Engineer: The target is ubiquitinyl hydrolase 1 from Panagrolaimidae, possibly just one domain of it: MSSSRIPECNLYHEKQEKQMCLLHAINNLLQKRVFNKEDLDKICLMLNDKYWFNPHRSMLGLGNYDVNVLMTALLEQNLSVTWFDNRLRADSIVTNKIVGYIFNTQASLLWYYLTKGRHWFAVLKTSDGKYYNLDSKLPRPKLIEDFHDFVNDHLDKGNELLLVTKPEDADSCIIKRNSK

The starting design is a 69-residue minibinder: QSAADLRKLREFVKSGNPELLMALRRSGSDDPDRYSIIFFDGNTAHMVKFSADDKELRELYEKLKARLQ

The predicted pose of the binder on its target:
Amino acid sequence: MSSSRIPECNLYHEKQEKQMCLLHAINNLLQKRVFNKEDLDKICLMLNDKYWFNPHRSMLGLGNYDVNVLMTALLEQNLSVTWFDNRLRADSIVTNKIVGYIFNTQASLLWYYLTKGRHWFAVLKTSDGKYYNLDSKLPRPKLIEDFHDFVNDHLDKGNELLLVTKPEDADSCIIKRNSK
Amino acid sequence: QSAADLRKLREFVKSGNPELLMALRRSGSDDPDRYSIIFFDGNTAHMVKFSADDKELRELYEKLKARLQ
């Protein structure tokens, strides 16, 4: 008899679905496993119910039904979600009012064709004032050396930024300036 | 549900802009606040949750659902 049975436990294989990066971004922002795939599928199913307009409000020119699931999940956690105007710069963000940041990036052309997907990830500011990229593709959280440059580079590439706040901070998390 | 949230919802309805409606949601029957209206106020998403017993908000929910036809 073979002395070692085949270690399926040594074969690491993760089935990638576009909902997985969304799930990880949400839980990484919340800093604990709040949602599983079934929870997001349930939200997704309810958004597809035909008793309100088509399956979801189309932000598909911006990439999707996925943003509606993400916003719904965060709203259910009593957090507010504000879409950052890409004409603004990172210096307009009142960072001490932000619970966390959600980025949506375009996949490379090949990856986009295969998956029709955009990528979601979270960024958090830690108590020492440093910012960490919590992208689930990374082996561990990665320090962002210059958060303002990071944000502005993403905005210049046409990527999306969502600001997540407590509800009472939503109206004041972005500086309103005439000179900008 | 707070008075401020309801005021924002009424302003949304008066605007007549269906593009600001993000979602109408109904969760399972064992959730006491199983109905939601999710909408934008500017760039910020808002949610008003209510129970099946809230007749006024149930009627609004159905009205919004019909407008999405």

Where does it sit?

Analyst: Its third strand pairs with the target's strand at V81 to W83. Its side chains cover the target's helical N68, M71, L75 and E76 and reach the loop at Y51 and W52. All structures and changes in binding here are computed, not measured.

Engineer: The first step mutates the binder with E19D, L20S and F40I. What happens?

Analyst: E19 and L20 are loop residues without steady contacts, while F40, on strand 2, rests against the target's M71. The result is a poorer predicted binder, with no reliable placement. Losing the aromatic ring may matter, but the loop mutations could also contribute.

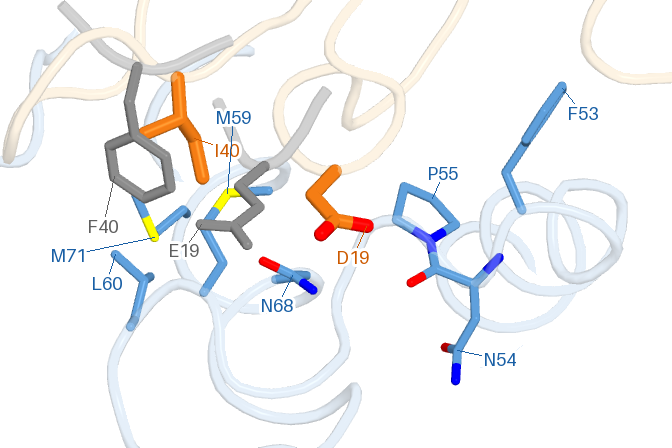
F40I and E19D near the target's F53, P55 and M71, with old side chains gray, new ones orange and target residues blue. In every panel, a dashed line is a polar contact in that particular model; the description keeps to bonds found in a majority of the models.

Engineer: Back on the starting design, what about R26F and M47I?

Analyst: R26, on strand 1, has no regular partner; M47, on strand 3, lies against the target's L75 and E76. This is a large predicted loss, and the docking becomes uncertain. Branched isoleucine may fit that helix surface less well than flexible methionine.

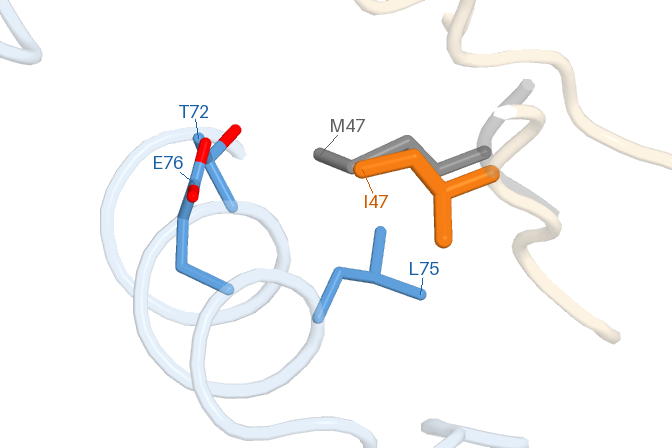
M47I beside the target's T72, L75 and E76.

Engineer: And R25K with R26M?

Analyst: The binder's R25 forms a salt bridge with the target's E76, and R26 is unengaged. The pair is inferior by the score. Lysine keeps the bridge and adds contact with the target's M46, while methionine finds no partner. The binder shifts position, but its contacts don't explain the loss.

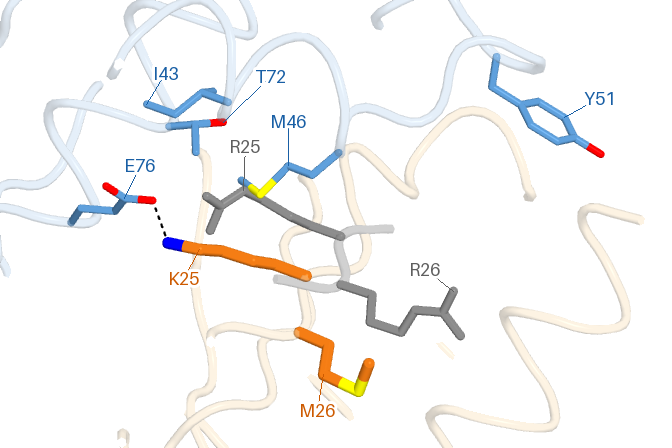
R25K and R26M near the target's M46 and E76.

Engineer: What do R26L and A45F do?

Analyst: Alongside the unengaged R26, this changes A45 on strand 3, whose backbone hydrogen-bonds to the target's V81. The design is far less likely to bind, by the model. No dependable complex emerges, perhaps because a ring is too bulky where the strands meet.

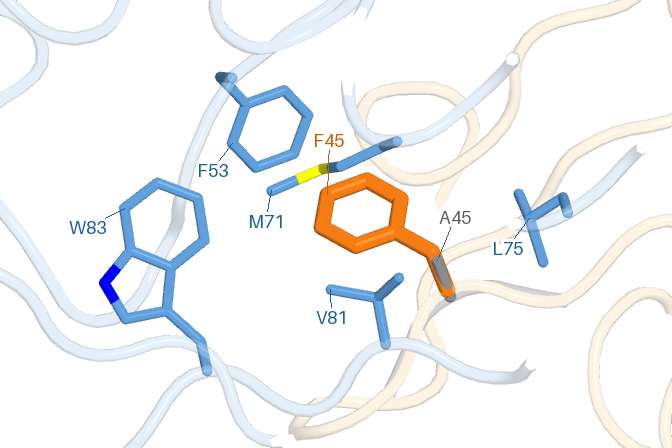
A45F among the target's M71, L75, V81 and W83.

Engineer: How about L24M, N43Y and A45V?

Analyst: L24, on strand 1, touches the target's W52. N43, in a loop, lies against the target's W83 and hydrogen-bonds to its backbone, while A45 pairs with V81. The combination is predicted to be very harmful, leaving the binder without a settled position. Two mutations fall along the paired edge and may disrupt it.

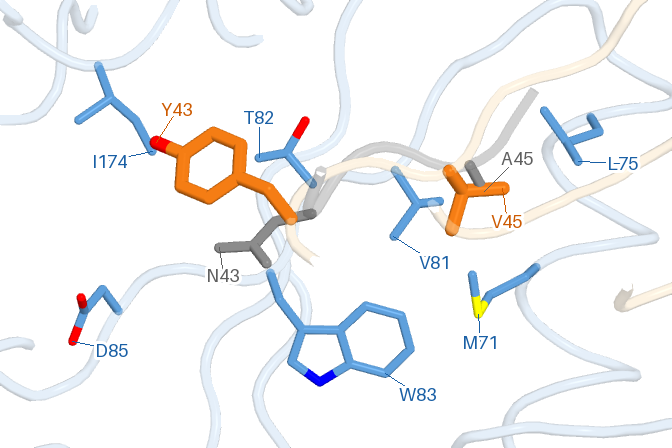
A45V and N43Y by the target's V81, T82 and W83.

Engineer: Suppose we take L21E and T44A.

Analyst: The loop residue L21 has no lasting contact, and T44, on strand 3, hydrogen-bonds to the target's T82. This is far inferior by the score, with no trustworthy docking. Alanine lacks threonine's hydroxyl and favors strands less, though the new charge at 21 could also be responsible.

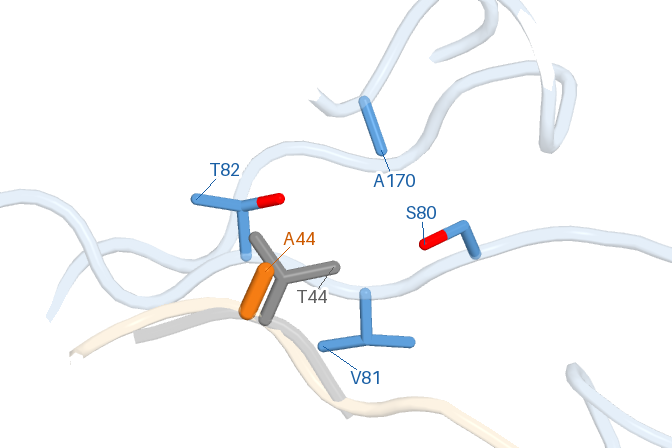
T44A opposite the target's S80, V81 and T82.

Engineer: What comes of D5V and H46Y?

Analyst: D5, on helix 1, makes no steady contact, and H46, on strand 3, only grazes the target's L75. This is a large predicted gain and becomes the best design so far. Tyrosine lies against the target's S80, P167 and A170 and hydrogen-bonds to D171, while valine brushes P167. The binder's I38 and A45 also settle onto the target's L75. The ring's wider coverage probably helps, though neither mutation is tested alone.

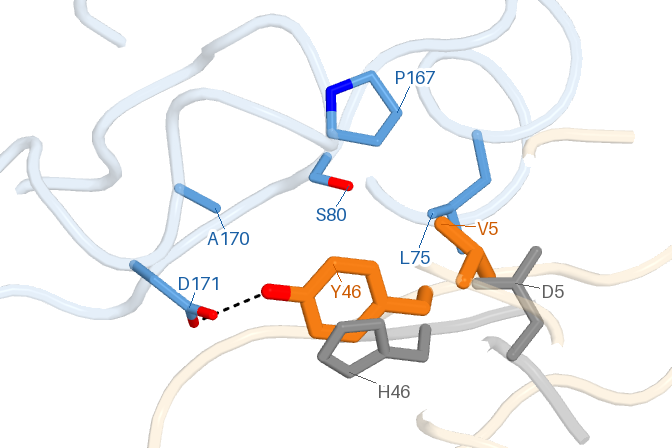
H46Y and D5V with the target's S80, P167, A170 and D171.

Engineer: Keeping those two, what about L24F, I38V and A45M?

Analyst: L24 now contacts the target's M46 and W52, I38 on strand 2 meets L75, and A45 sits against M71 and L75. The result is a much poorer predicted binder. Phenylalanine trades the target's W52 for K50, and valine hardly reaches L75. Methionine keeps the V81 pairing but loses alanine's backbone bond to S80, again suggesting little room at 45.

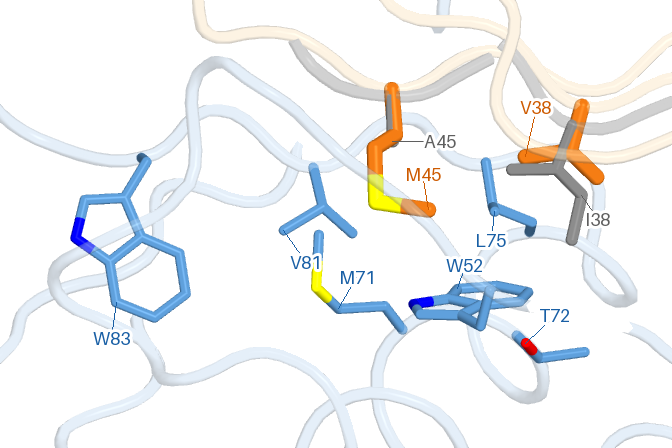
A45M and I38V near the target's W52, M71 and L75.

Engineer: And R26V, F40M and Y46F?

Analyst: R26 skims the target's M46. F40 spans the target's N54, P55, H56, M71 and W83, and the binder's Y46 bonds to D171. The set is predicted to be harmless, but no improvement, so it isn't kept. Valine has no partner, and methionine retains only the target's W83. Phenylalanine keeps tyrosine's packing without the hydrogen bond, suggesting the ring matters more than the hydroxyl.

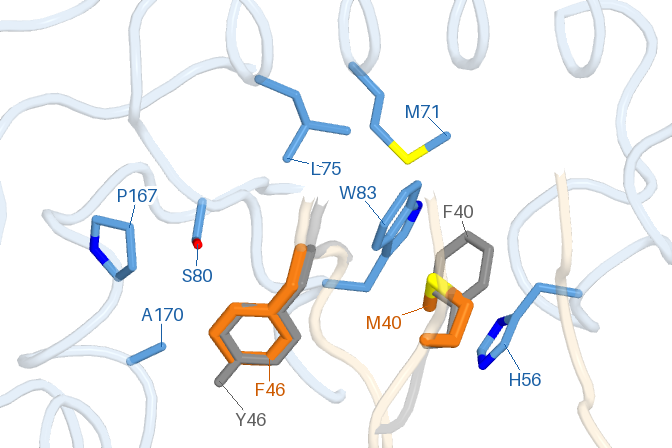
Y46F and F40M with the target's S80, W83, P167 and A170.

Engineer: What about L21M with K49R?

Analyst: L21 lightly touches the target's F53. K49, on strand 3, meets the target's E76 through a salt bridge and a bond to its backbone. The score is about level, so neither is carried forward. Methionine grazes the target's Y51 to F53, and arginine keeps the backbone bond without the bridge, which therefore looks dispensable.

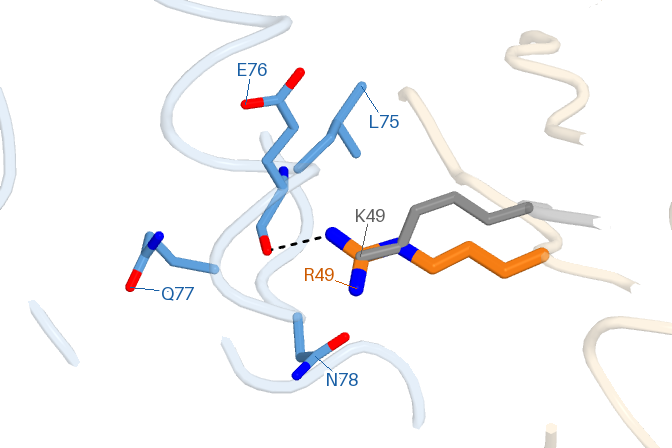
K49R beside the target's L75, E76 and Q77.

Engineer: How do A45L and M47L fare?

Analyst: Both binder residues touch the target's L75, with A45 also against M71 and M47 against E76. The predicted loss is large, and the model cannot place the binder reliably. Leucine may crowd position 45, as other larger residues seem to, or lack methionine's reach at 47.

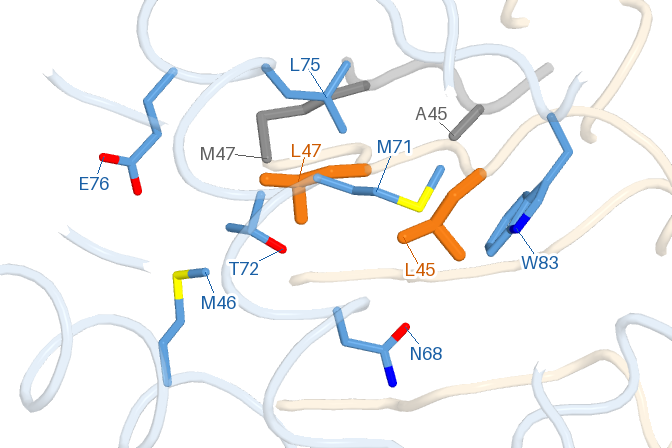
A45L and M47L against the target's M71, L75 and E76.

Engineer: Consider M22V, I38F and N43H.

Analyst: M22, on strand 1, contacts the target's W52 and M71, I38 meets L75, and N43 touches H56 and W83. This design is less likely to bind, by the model. Phenylalanine still covers the target's L75, but valine only brushes Y51 and W52, and histidine keeps just the backbone pairing with W83. The binder's F40 also slips off the target's N54 and M71, so thinner packing may be the cause.

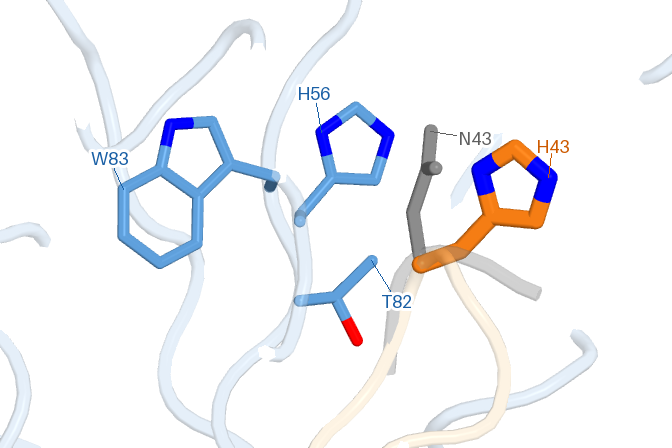
N43H near the target's H56, T82 and W83.

Engineer: What happens with V5P, R25L and R34Y?

Analyst: V5 grazes the target's P167, R25 now only skims the target's M46, and R34, on strand 2, has no partner. The result is a better predicted binder and the best design so far. Leucine settles against the target's M46 and L47, while tyrosine makes no steady contact. Proline joins the binder's S2 and A4 on the target's P167, and S2 bonds to E168. This added nonpolar packing plausibly outweighs K49's lost bond to the target's E76, though the credit can't be divided.

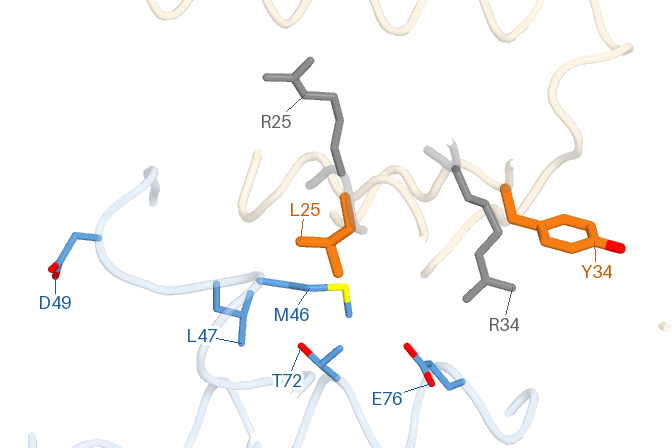
R25L and R34Y with the target's M46, L47 and E76.

Engineer: With those three retained, what do M22L and N43R do?

Analyst: M22 lies against the target's N68 and M71, and N43 hydrogen-bonds to H56 and W83. The pair is predicted to be harmful. Leucine keeps the target's M71 and gains a backbone bond with F53. Arginine preserves the strand pairing but reaches toward the target's T82 and D171, abandoning H56. The binder's F40 loses the target's N54, P55 and M71, suggesting that this side loosens.

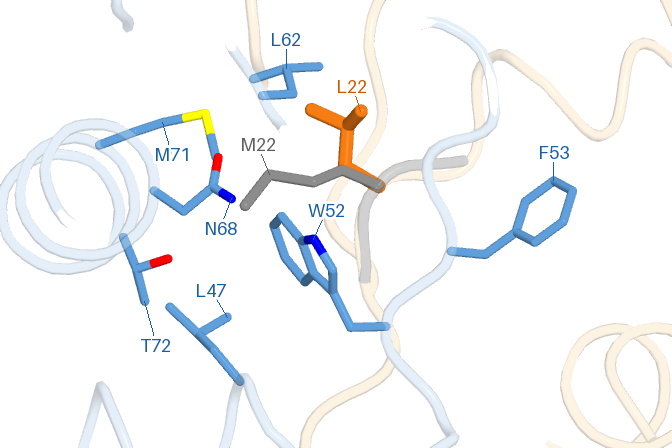
M22L among the target's F53, N68 and M71.

Engineer: And A4V, A23I and N43R?

Analyst: A4, on helix 1, touches the target's P167 and E168, and A23, on strand 1, touches W52. N43 bridges the target's H56 and W83. The outcome is inferior by the score. Valine keeps alanine's contacts, isoleucine makes only glancing ones, and arginine again leaves the target's H56, bonding to A170's backbone. The binder's M22 also loses the target's N68 and M71, which may contribute.

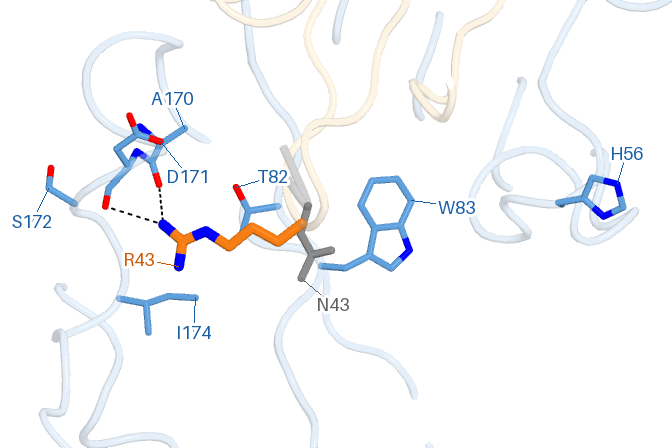
N43R near the target's H56, T82, W83 and A170.

Engineer: What about L20A, M22L and N43R?

Analyst: L20 has no steady partner, M22 covers the target's N68 and M71, and N43 holds H56 and W83. This is a predicted loss. Alanine stays unengaged, leucine moves to the target's F53, and arginine bonds to the backbone at A170 and D171. The binder's F40 loses the target's N54 and M71. Arginine at 43 is common to three losses, making it a likely cause, though it is never isolated.

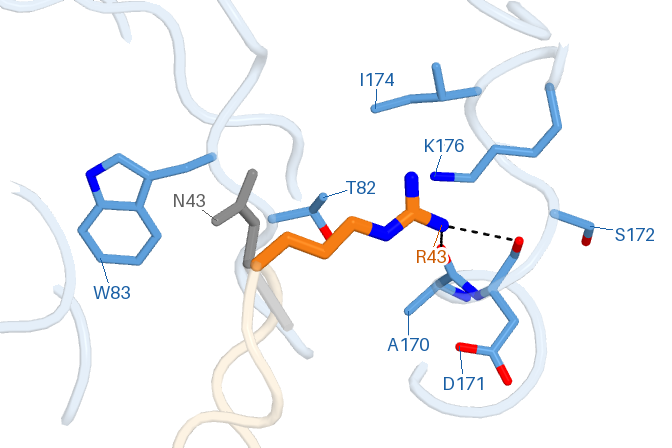
N43R beside the target's T82, W83, A170 and D171.

Engineer: Which design is best overall?

Analyst: The one carrying D5P, R25L, R34Y and H46Y, a far better predicted binder than the start, with a confidently modelled interface: QSAAPLRKLREFVKSGNPELLMALLRSGSDDPDYYSIIFFDGNTAYMVKFSADDKELRELYEKLKARLQ

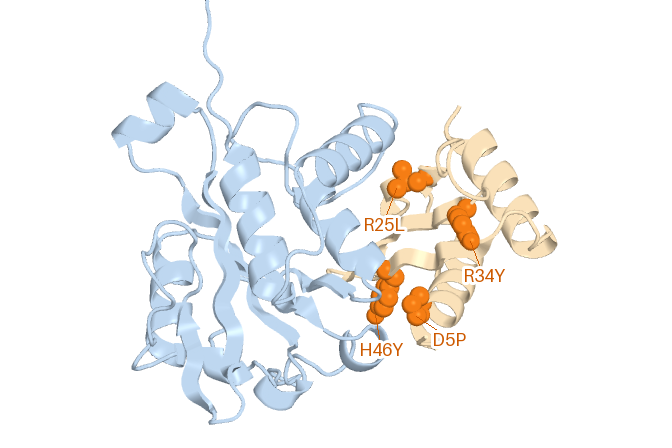
The final complex, with the target pale blue, the binder pale orange and side chains that differ from the start as orange spheres.

Engineer: So what does this target want from a binder?

Analyst: The predictions favor an edge paired with the target's V81 to W83, with asparagine at binder position 43, threonine at 44 and a small alanine at 45. Position 46 suits an aromatic ring against the target's P167 and A170, with the hydroxyl apparently optional. Nonpolar M22, I38, F40 and M47 on the binder cover the target's M71 and L75. Proline at 5 and leucine at 25 extend the packing to the target's P167 and its M46 and L47. Salt bridges to the target's E76 seem unnecessary. The predictions argue against enlarging 45, replacing N43, or putting branched residues at 22 or 47, although each warning rests on combined mutations.